Client: The target is an amidoligase family protein from Ruminococcus, possibly just one domain of it: MSSNFDGIKTRKYGIEIEMTGLTRSQAAKAMANVLDGRVEHEGGSYDKYVVTDAKNRKWAVVYDGSINCYNSNGDRASKSYSVEMNSPVLEYEDIPLLQEVVRALRRAGGVTGPRYCAG

The starting binder is this nanobody: EVQLVESGGGLVEAGGSLRLSCVASGLTLGILLAAWFRQVPGQEREFVSHIIWKSGSTYYADSVKGRFTISRDNAKNAMYLQMNELKPDDTAVYYCAALILYEDSYGYIEAEMFWGQGTQVTVSS

Predicted complex (target, then binder):
Amino acid sequence: MSSNFDGIKTRKYGIEIEMTGLTRSQAAKAMANVLDGRVEHEGGSYDKYVVTDAKNRKWAVVYDGSINCYNSNGDRASKSYSVEMNSPVLEYEDIPLLQEVVRALRRAGGVTGPRYCAG
Amino acid sequence: EVQLVESGGGLVEAGGSLRLSCVASGLTLGILLAAWFRQVPGQEREFVSHIIWKSGSTYYADSVKGRFTISRDNAKNAMYLQMNELKPDDTAVYYCAALILYEDSYGYIEAEMFWGQGTQVTVSS
Repeated sequence: MSSNFDGIKTRKYGIEIEMTGLTRSQAAKAMANVLDGRVEHEGGSYDKYVVTDAKNRKWAVVYDGSINCYNSNGDRASKSYSVEMNSPVLEYEDIPLLQEVVRALRRAGGVTGPRYCAG
Repeated sequence: EVQLVESGGGLVEAGGSLRLSCVASGLTLGILLAAWFRQVPGQEREFVSHIIWKSGSTYYADSVKGRFTISRDNAKNAMYLQMNELKPDDTAVYYCAALILYEDSYGYIEAEMFWGQGTQVTVSS
């Protein structure tokens, strides 16, 4: 039996999600609550935060200079609200967890698209 | 809304080449992975190739290894299948597919396979 969907279910994947509306620290904490994980601030040029999940996989939150963030006046807002979430290598069975991580980021103020930020 | 639109199919002589394109529109979050499948009428849909969107890692069915190349352009949300050294056995309808993470109109985060309409590739002997 061959199924066009079953073959994909055995594949690994990852995603990078660019957002504004929250800081990298806030994003890391929101993710850690869902992942039952620990936050480490590694710093560096990308101001990197790492959240280690229950399976010892590393989720990262970094500065992304390509994200433009504007306040309600239309002026460029703080770089503190430039957030890129990088997932680890995930399996198809991790999709519900990934959905919960993204939902948590949304609840913490995350928005896709760099037009306006909470300031 | 998320849509996949294919192009590039056609009629080609054996030994020839074609390049298929698939462009995703309406994305809110991102593509997790993308793939090409093909189907001959009366047969089950067959895996051809896939690409892990983030890493760019590629995978191929044995029947096409060395002849077909999958690629993607992240900035354009597009993927391609370069098909070289085509054989009559490659004749099929080719479908692009992608597992896409998106936010629906109610604010729910969903992951779903989306499919293109299919494009016919015919390889004459």

What does the site look like?

Consultant: On the target, helices supply F5, I8, K9, Y92, I95, L98, Q99, V102, R103 and R106, beside a stretch from R11 to I17 and a loop bearing T112. The nanobody meets this greasy, charge-dotted surface with all three CDR loops and some framework. Numbering is sequential along each chain, with no antibody scheme. Every structure and outcome here is computed, and none is measured. Each round is compared with the baseline, the best design so far.

Client: What comes of L to F at position 29 and A to V at 111?

Consultant: The pair is predicted to boost binding greatly and becomes the baseline. In CDR1, leucine touches the target's V102 and T112, while phenylalanine also reaches I17, M19 and R106. In CDR3, valine keeps alanine's contact with the target's I95 and adds Q99. Both plausibly fill space better, though their shares can't be separated.

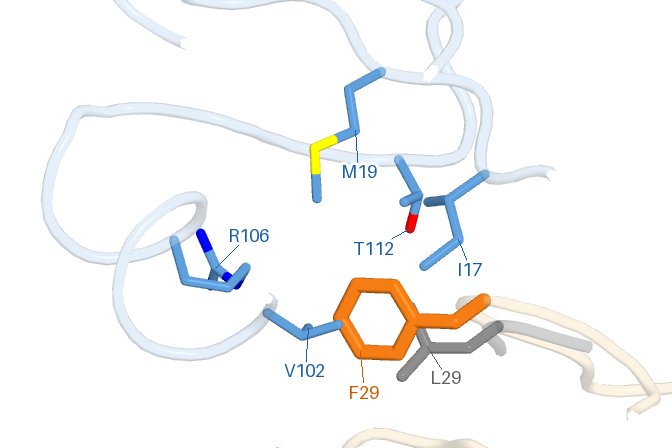
L to F at binder position 29 near I17, M19, V102, R106 and T112, with the old side chain gray, the new orange and target residues blue. Each close-up shows one of several predicted models, with close polar atoms joined by dashes; only those that persist from model to model count as bonds in the text.

Client: Next, G to S at position 30 and M to L at 113?

Consultant: Predicted affinity falls, so the baseline stands. The CDR1 glycine grazes the target's I15, but serine has no stable partner. In CDR3, leucine trades methionine's faint touch on the target's I8 for I95. The nanobody binds in a different orientation, making blame hard to assign.

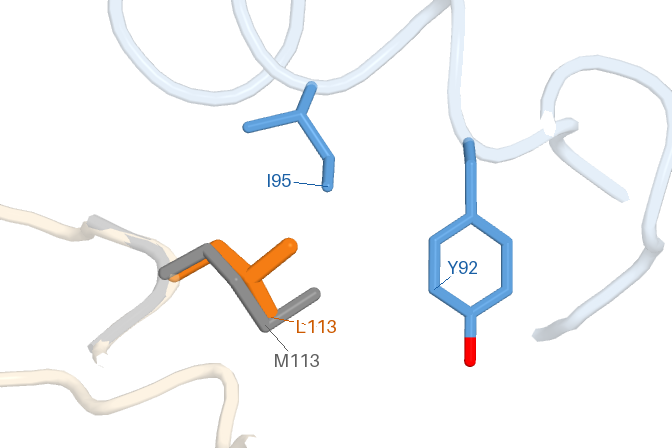
M to L at position 113 near target Y92 and I95, with the old binder overlaid on the new pose.

Client: And S to P at position 105, E to K at 112 and M to E at 113?

Consultant: These CDR3 swaps are predicted to be tolerated, with no real gain, and aren't kept. Positions 105 and 112 make no lasting target contact before or after. Glutamate 113 rests against the target's F5, while gains and losses elsewhere seem to cancel.

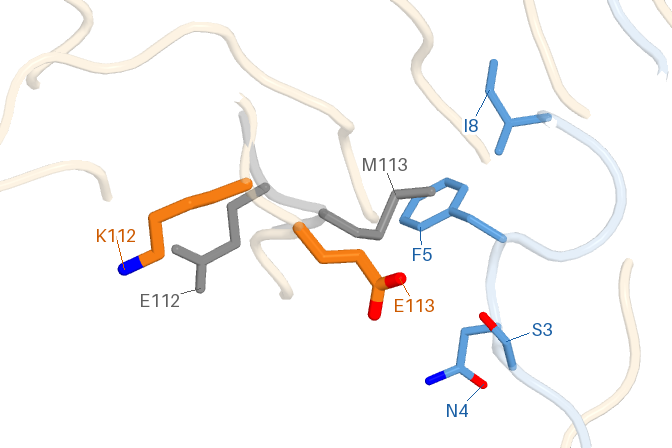
M to E at position 113 and E to K at 112, with target S3, N4, F5 and I8.

Client: What about F to Y at position 29, Y to G at 59 and L to F at 101?

Consultant: They are predicted to diminish binding severely. Tyrosine 29 loses the target's M19 and R106. Glycine 59, in CDR2, gives up the ring lying against the target's R11, and binder H50 loses its hydrogen bond to that arginine. Phenylalanine 101, in CDR3, touches more of the target than leucine, so extra contact alone guarantees nothing.

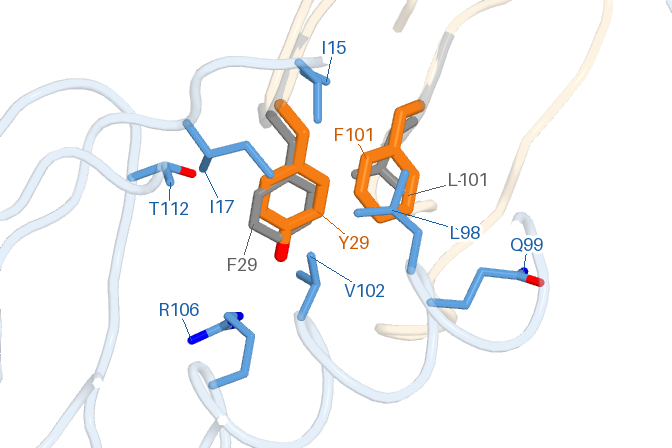
F to Y at position 29 and L to F at 101, with target I15, I17, L98, Q99, V102 and R106.

Client: How about L to F at position 32 and M to Y at 113?

Consultant: Predicted affinity falls steeply, and no reliable binding arrangement emerges. The CDR1 leucine nestles among the target's Y13, I15 and L98, where a ring may be too bulky. Without trustworthy new contacts that is a guess, and tyrosine 113 could be responsible.

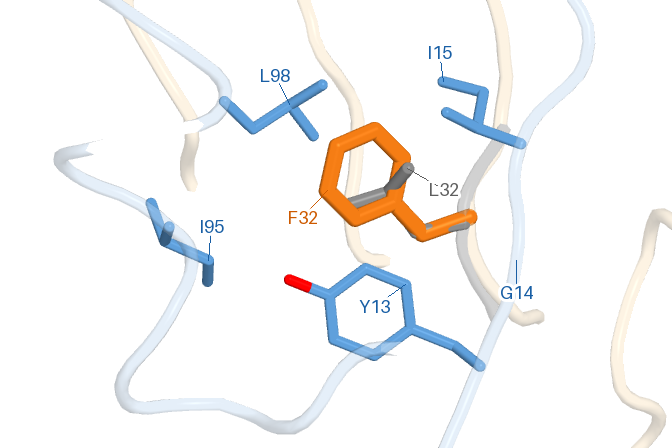
L to F at position 32, with target Y13, G14, I15, I95 and L98.

Client: Suppose we take F to L at position 29 with G to S at 30?

Consultant: That is predicted to be very damaging. Leucine retains only the target's T112, and serine merely brushes I15 and E16. Binder L101 also slips from the target's I15 and L98 toward I17. Weaker hydrophobic packing is a likely cause, though serine may contribute.

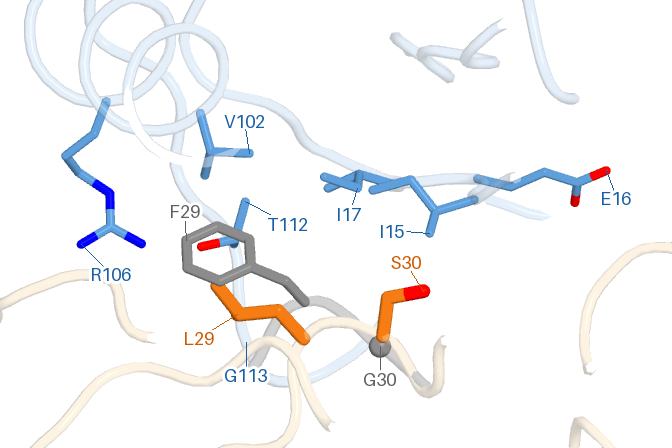
F to L at position 29 and G to S at 30, with target I15, E16, I17, V102, R106 and T112.

Client: Then L to I at position 33, S to P at 105 and M to E at 113?

Consultant: This set is predicted to be advantageous, and all three enter the baseline. In CDR1, isoleucine keeps the target's I8 and exchanges R11 for Y13. Glutamate 113 lies against the target's F5 and forms a salt bridge with K9, while proline stays clear of the target. The earlier neutral round shares these last two swaps but has lysine at 112 and no such bridge, so isoleucine can't take sole credit.

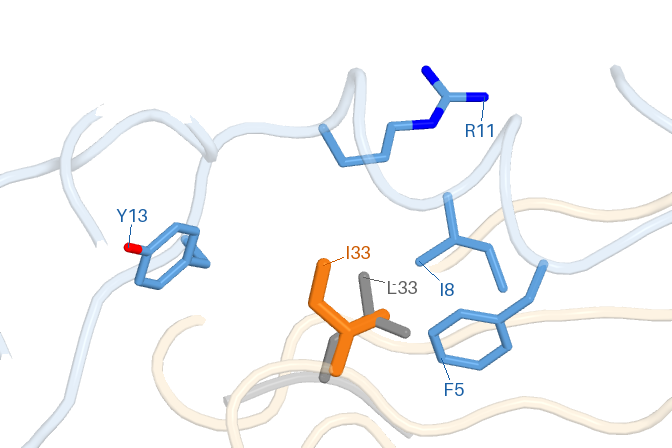
L to I at position 33, with target F5, I8, R11 and Y13.

Client: What happens with A to M at position 35 and A to L at 98?

Consultant: The swaps are predicted to diminish binding. Alanine 35 in CDR1 skims the target's I8, and alanine 98 in CDR3 skims F5. Methionine reaches F5, but leucine finds no steady partner. Binder F37 loses the target's I8 and binder L99 loses Y92, suggesting that added bulk disturbs the neighbours.

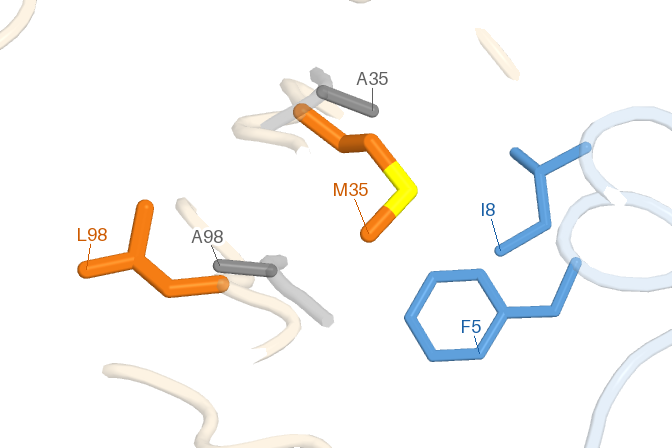
A to M at position 35 and A to L at 98, with target F5 and I8.

Client: And F to M at position 29 with E to K at 110?

Consultant: Predicted affinity holds level, and the baseline stays. Methionine keeps the target's I17 and V102 but loses R106 and T112. A new backbone hydrogen bond from binder T28 to the target's G113 may compensate. Position 110 in CDR3 hardly meets the target's Q99 with either charge.

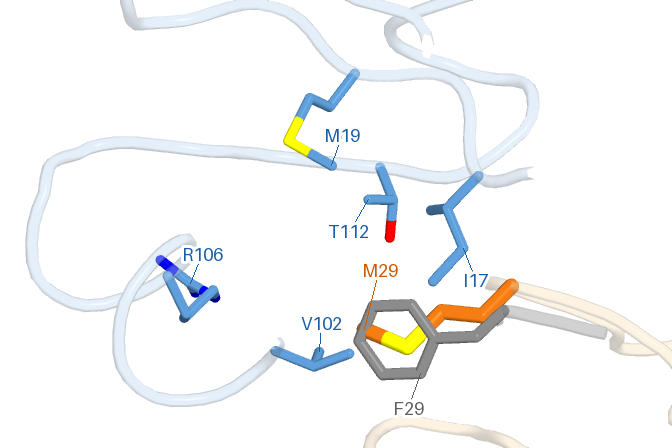
F to M at position 29, with target I17, M19, V102, R106 and T112.

Client: What of F to S at position 29 and I to L at 33?

Consultant: A large fall in affinity is predicted. Small, polar serine only grazes the target's E16, I17 and T112, probably leaving the ring's hydrophobic space unfilled. Leucine 33 keeps the target's I8 and Y13 and adds R11, but the nanobody shifts and its H50 loses the hydrogen bond to R11.

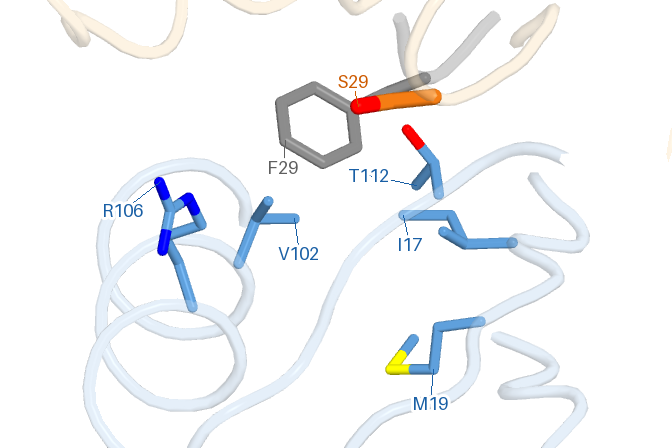
F to S at position 29, with target I17, M19, V102, R106 and T112.

Client: In CDR2, I to W at position 52 and K to E at 54?

Consultant: Together they are predicted to be highly damaging. Tryptophan keeps the target's Y13 but trades R11 for K12. Lysine 54 runs along the target's G14, I15 and E16 and donates a hydrogen bond to the backbone of S87. Glutamate loses that bond and puts negative charge beside E16, so repulsion is a plausible contributor.

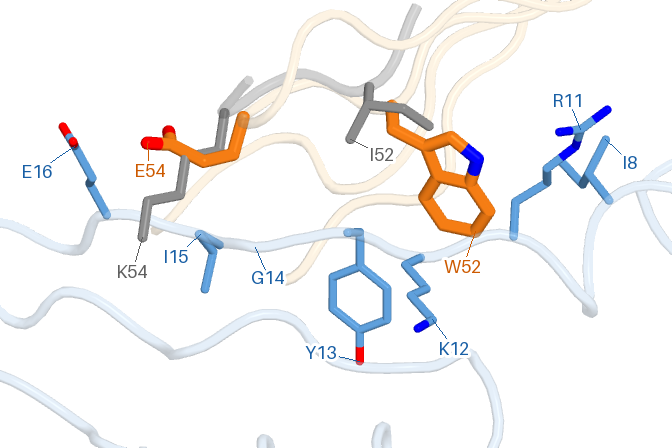
K to E at position 54 and I to W at 52, with target R11, K12, Y13, G14, I15 and E16.

Client: How do F to V at position 29, L to V at 32 and L to F at 101 fare?

Consultant: Predicted affinity falls sharply. The valines have less reach: position 29 loses the target's R106 and T112, and position 32 loses I15. Phenylalanine 101 adds the target's I95 and Q99 to I15 and L98, but either fails to compensate or does harm itself.

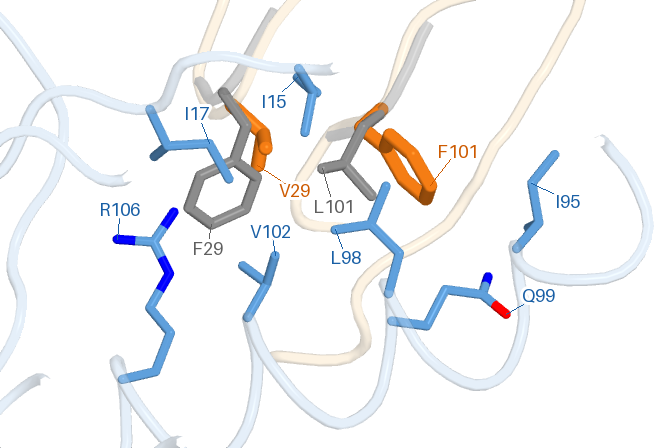
F to V at position 29 and L to F at 101, with target I15, I17, I95, L98, Q99, V102 and R106.

Client: Now Y to I at position 59 and E to S at 103?

Consultant: This pair is predicted to diminish binding. Isoleucine scarcely reaches the target's R11, where tyrosine offers a flat face. In CDR3, serine replaces glutamate's salt bridge to the target's R106 with a hydrogen bond, and binder F29 loses touch with R106. Both arginines appear less well held.

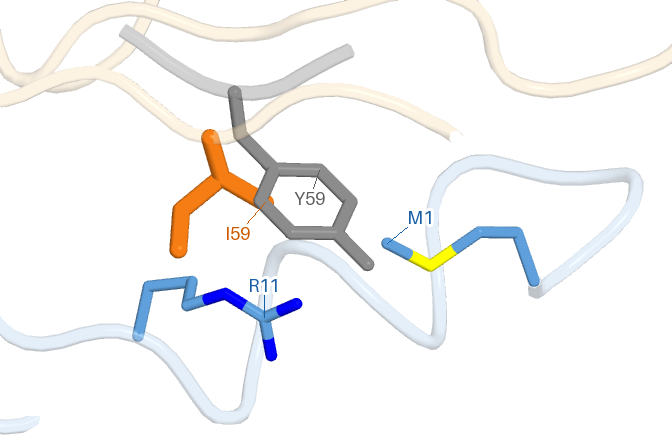
Y to I at position 59, with target M1 and R11.

Client: What about I to G at position 52 and L to I at 101?

Consultant: Binding is predicted to weaken. Glycine has no side chain to replace isoleucine against the target's R11 and Y13. Isoleucine 101, branching nearer the backbone than leucine, keeps the target's L98 but trades I15 for V102. Either loss could matter.

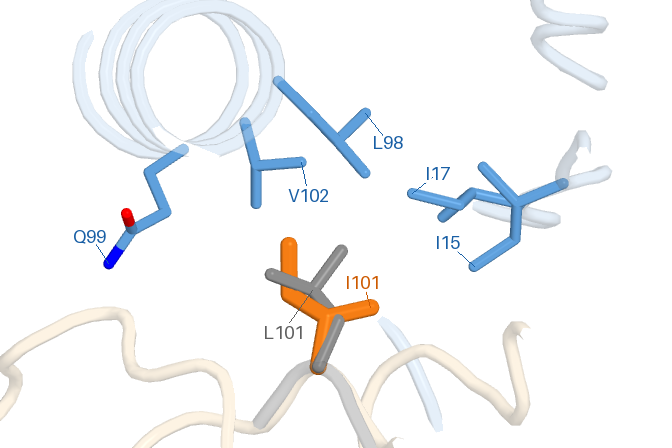
L to I at position 101, with target I15, I17, L98, Q99 and V102.

Client: And I to M at position 33 with E to D at 113?

Consultant: They are predicted to be tolerated, without displacing the baseline. Methionine covers the target's I8 and Y13 as isoleucine does. The shorter aspartate still touches the target's F5 but loses the salt bridge with K9, which suggests that bridge is dispensable.

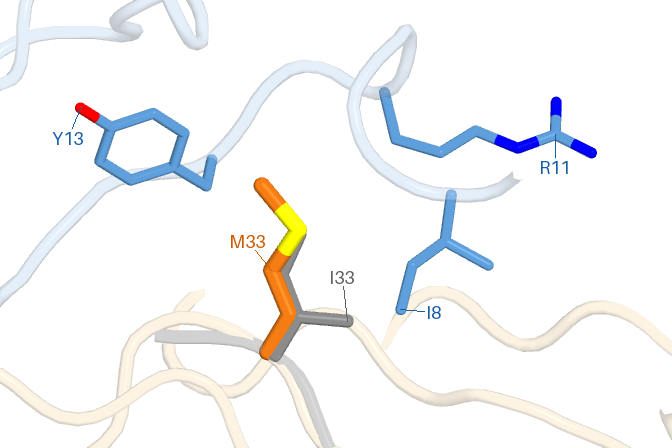
I to M at position 33, with target I8, R11 and Y13.

Client: What follows from L to K at position 32, K to E at 54 and L to V at 99?

Consultant: The predicted damage is severe, leaving no dependable model of the complex. Lysine brings charge to a position facing the target's Y13 and I15, glutamate replaces the lysine beside E16, and valine shortens a CDR3 contact with F5 and Y92. Each is a reasonable suspect, but there are no new contacts to judge by.

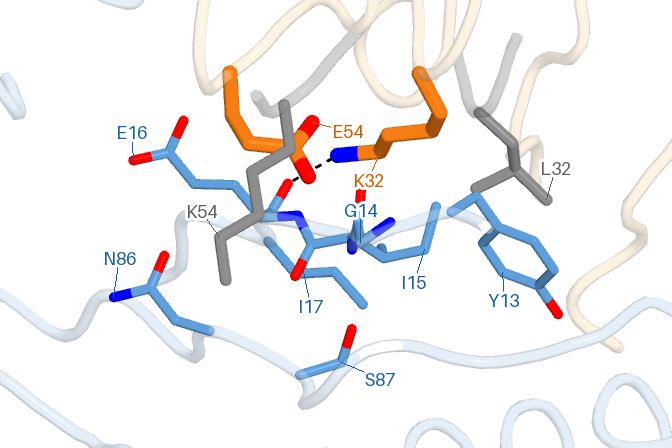
K to E at position 54 and L to K at 32, with target Y13, G14, I15, E16, I17, N86 and S87.

Client: And F to L at position 29 with Y to H at 59?

Consultant: Predicted affinity falls. Leucine holds only the target's V102. Histidine still lies against the target's R11, but binder H50 loses its hydrogen bond there and binder I52 loses contact too, so both regions may contribute.

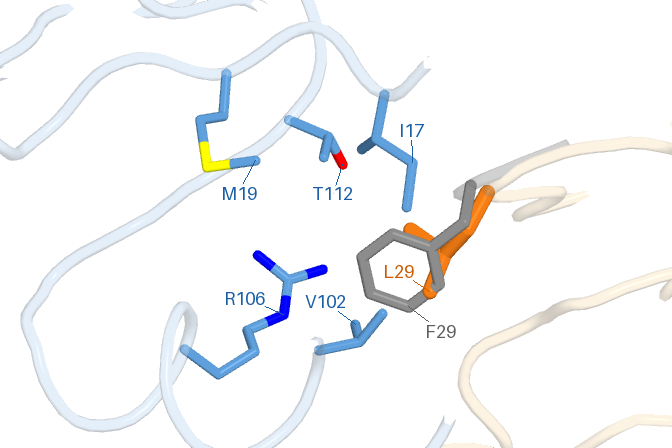
F to L at position 29, with target I17, M19, V102, R106 and T112.

Client: Which design comes out best overall?

Consultant: The one carrying F29, I33, P105, V111 and E113. It is predicted to bind far better than the start, with a confidently modelled interface. Its sequence is: EVQLVESGGGLVEAGGSLRLSCVASGLTFGILIAAWFRQVPGQEREFVSHIIWKSGSTYYADSVKGRFTISRDNAKNAMYLQMNELKPDDTAVYYCAALILYEDPYGYIEVEEFWGQGTQVTVSS

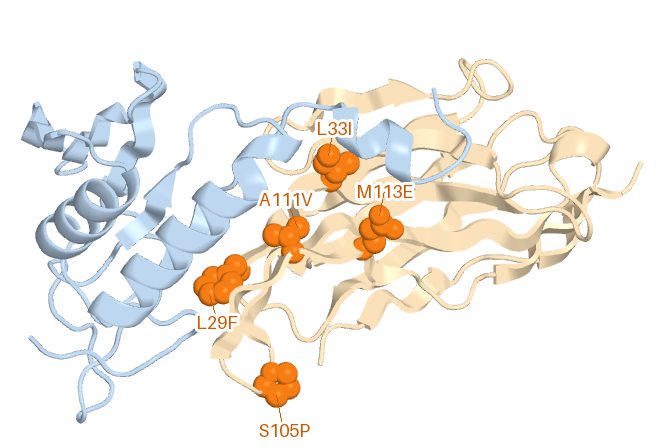
The final complex, with the target pale blue, the binder pale orange and side chains that differ from the start as orange spheres.

Client: So what does this target want from a binder?

Consultant: The predictions favor well-fitted hydrophobic side chains with matched polar partners, though grouped swaps make each preference an inference. Binder position 29 does best with phenylalanine, or methionine, against the target's I17 and V102. Leucines suit binder positions 32 and 101 around the target's I15, and 99 by F5 and Y92. Isoleucine or methionine fits binder position 33 against the target's I8 and Y13, and valine fits 111 against I95.

They also favor keeping binder H50, I52 and Y59 around the target's R11, binder K54 beside the target's E16 and S87, and binder E103 paired with the target's R106. Binder I109, never varied, adds backbone hydrogen bonds to the target's Q99 and R103. Binder position 113 accepts either acid, and 105, 110 and 112 seem permissive.

On the binder, the predictions argue against small or polar residues at 29, serine at 30, rings at 32 or 101, lysine at 32, added bulk at 35 and 98, glycine or tryptophan at 52, and negative charge at 54.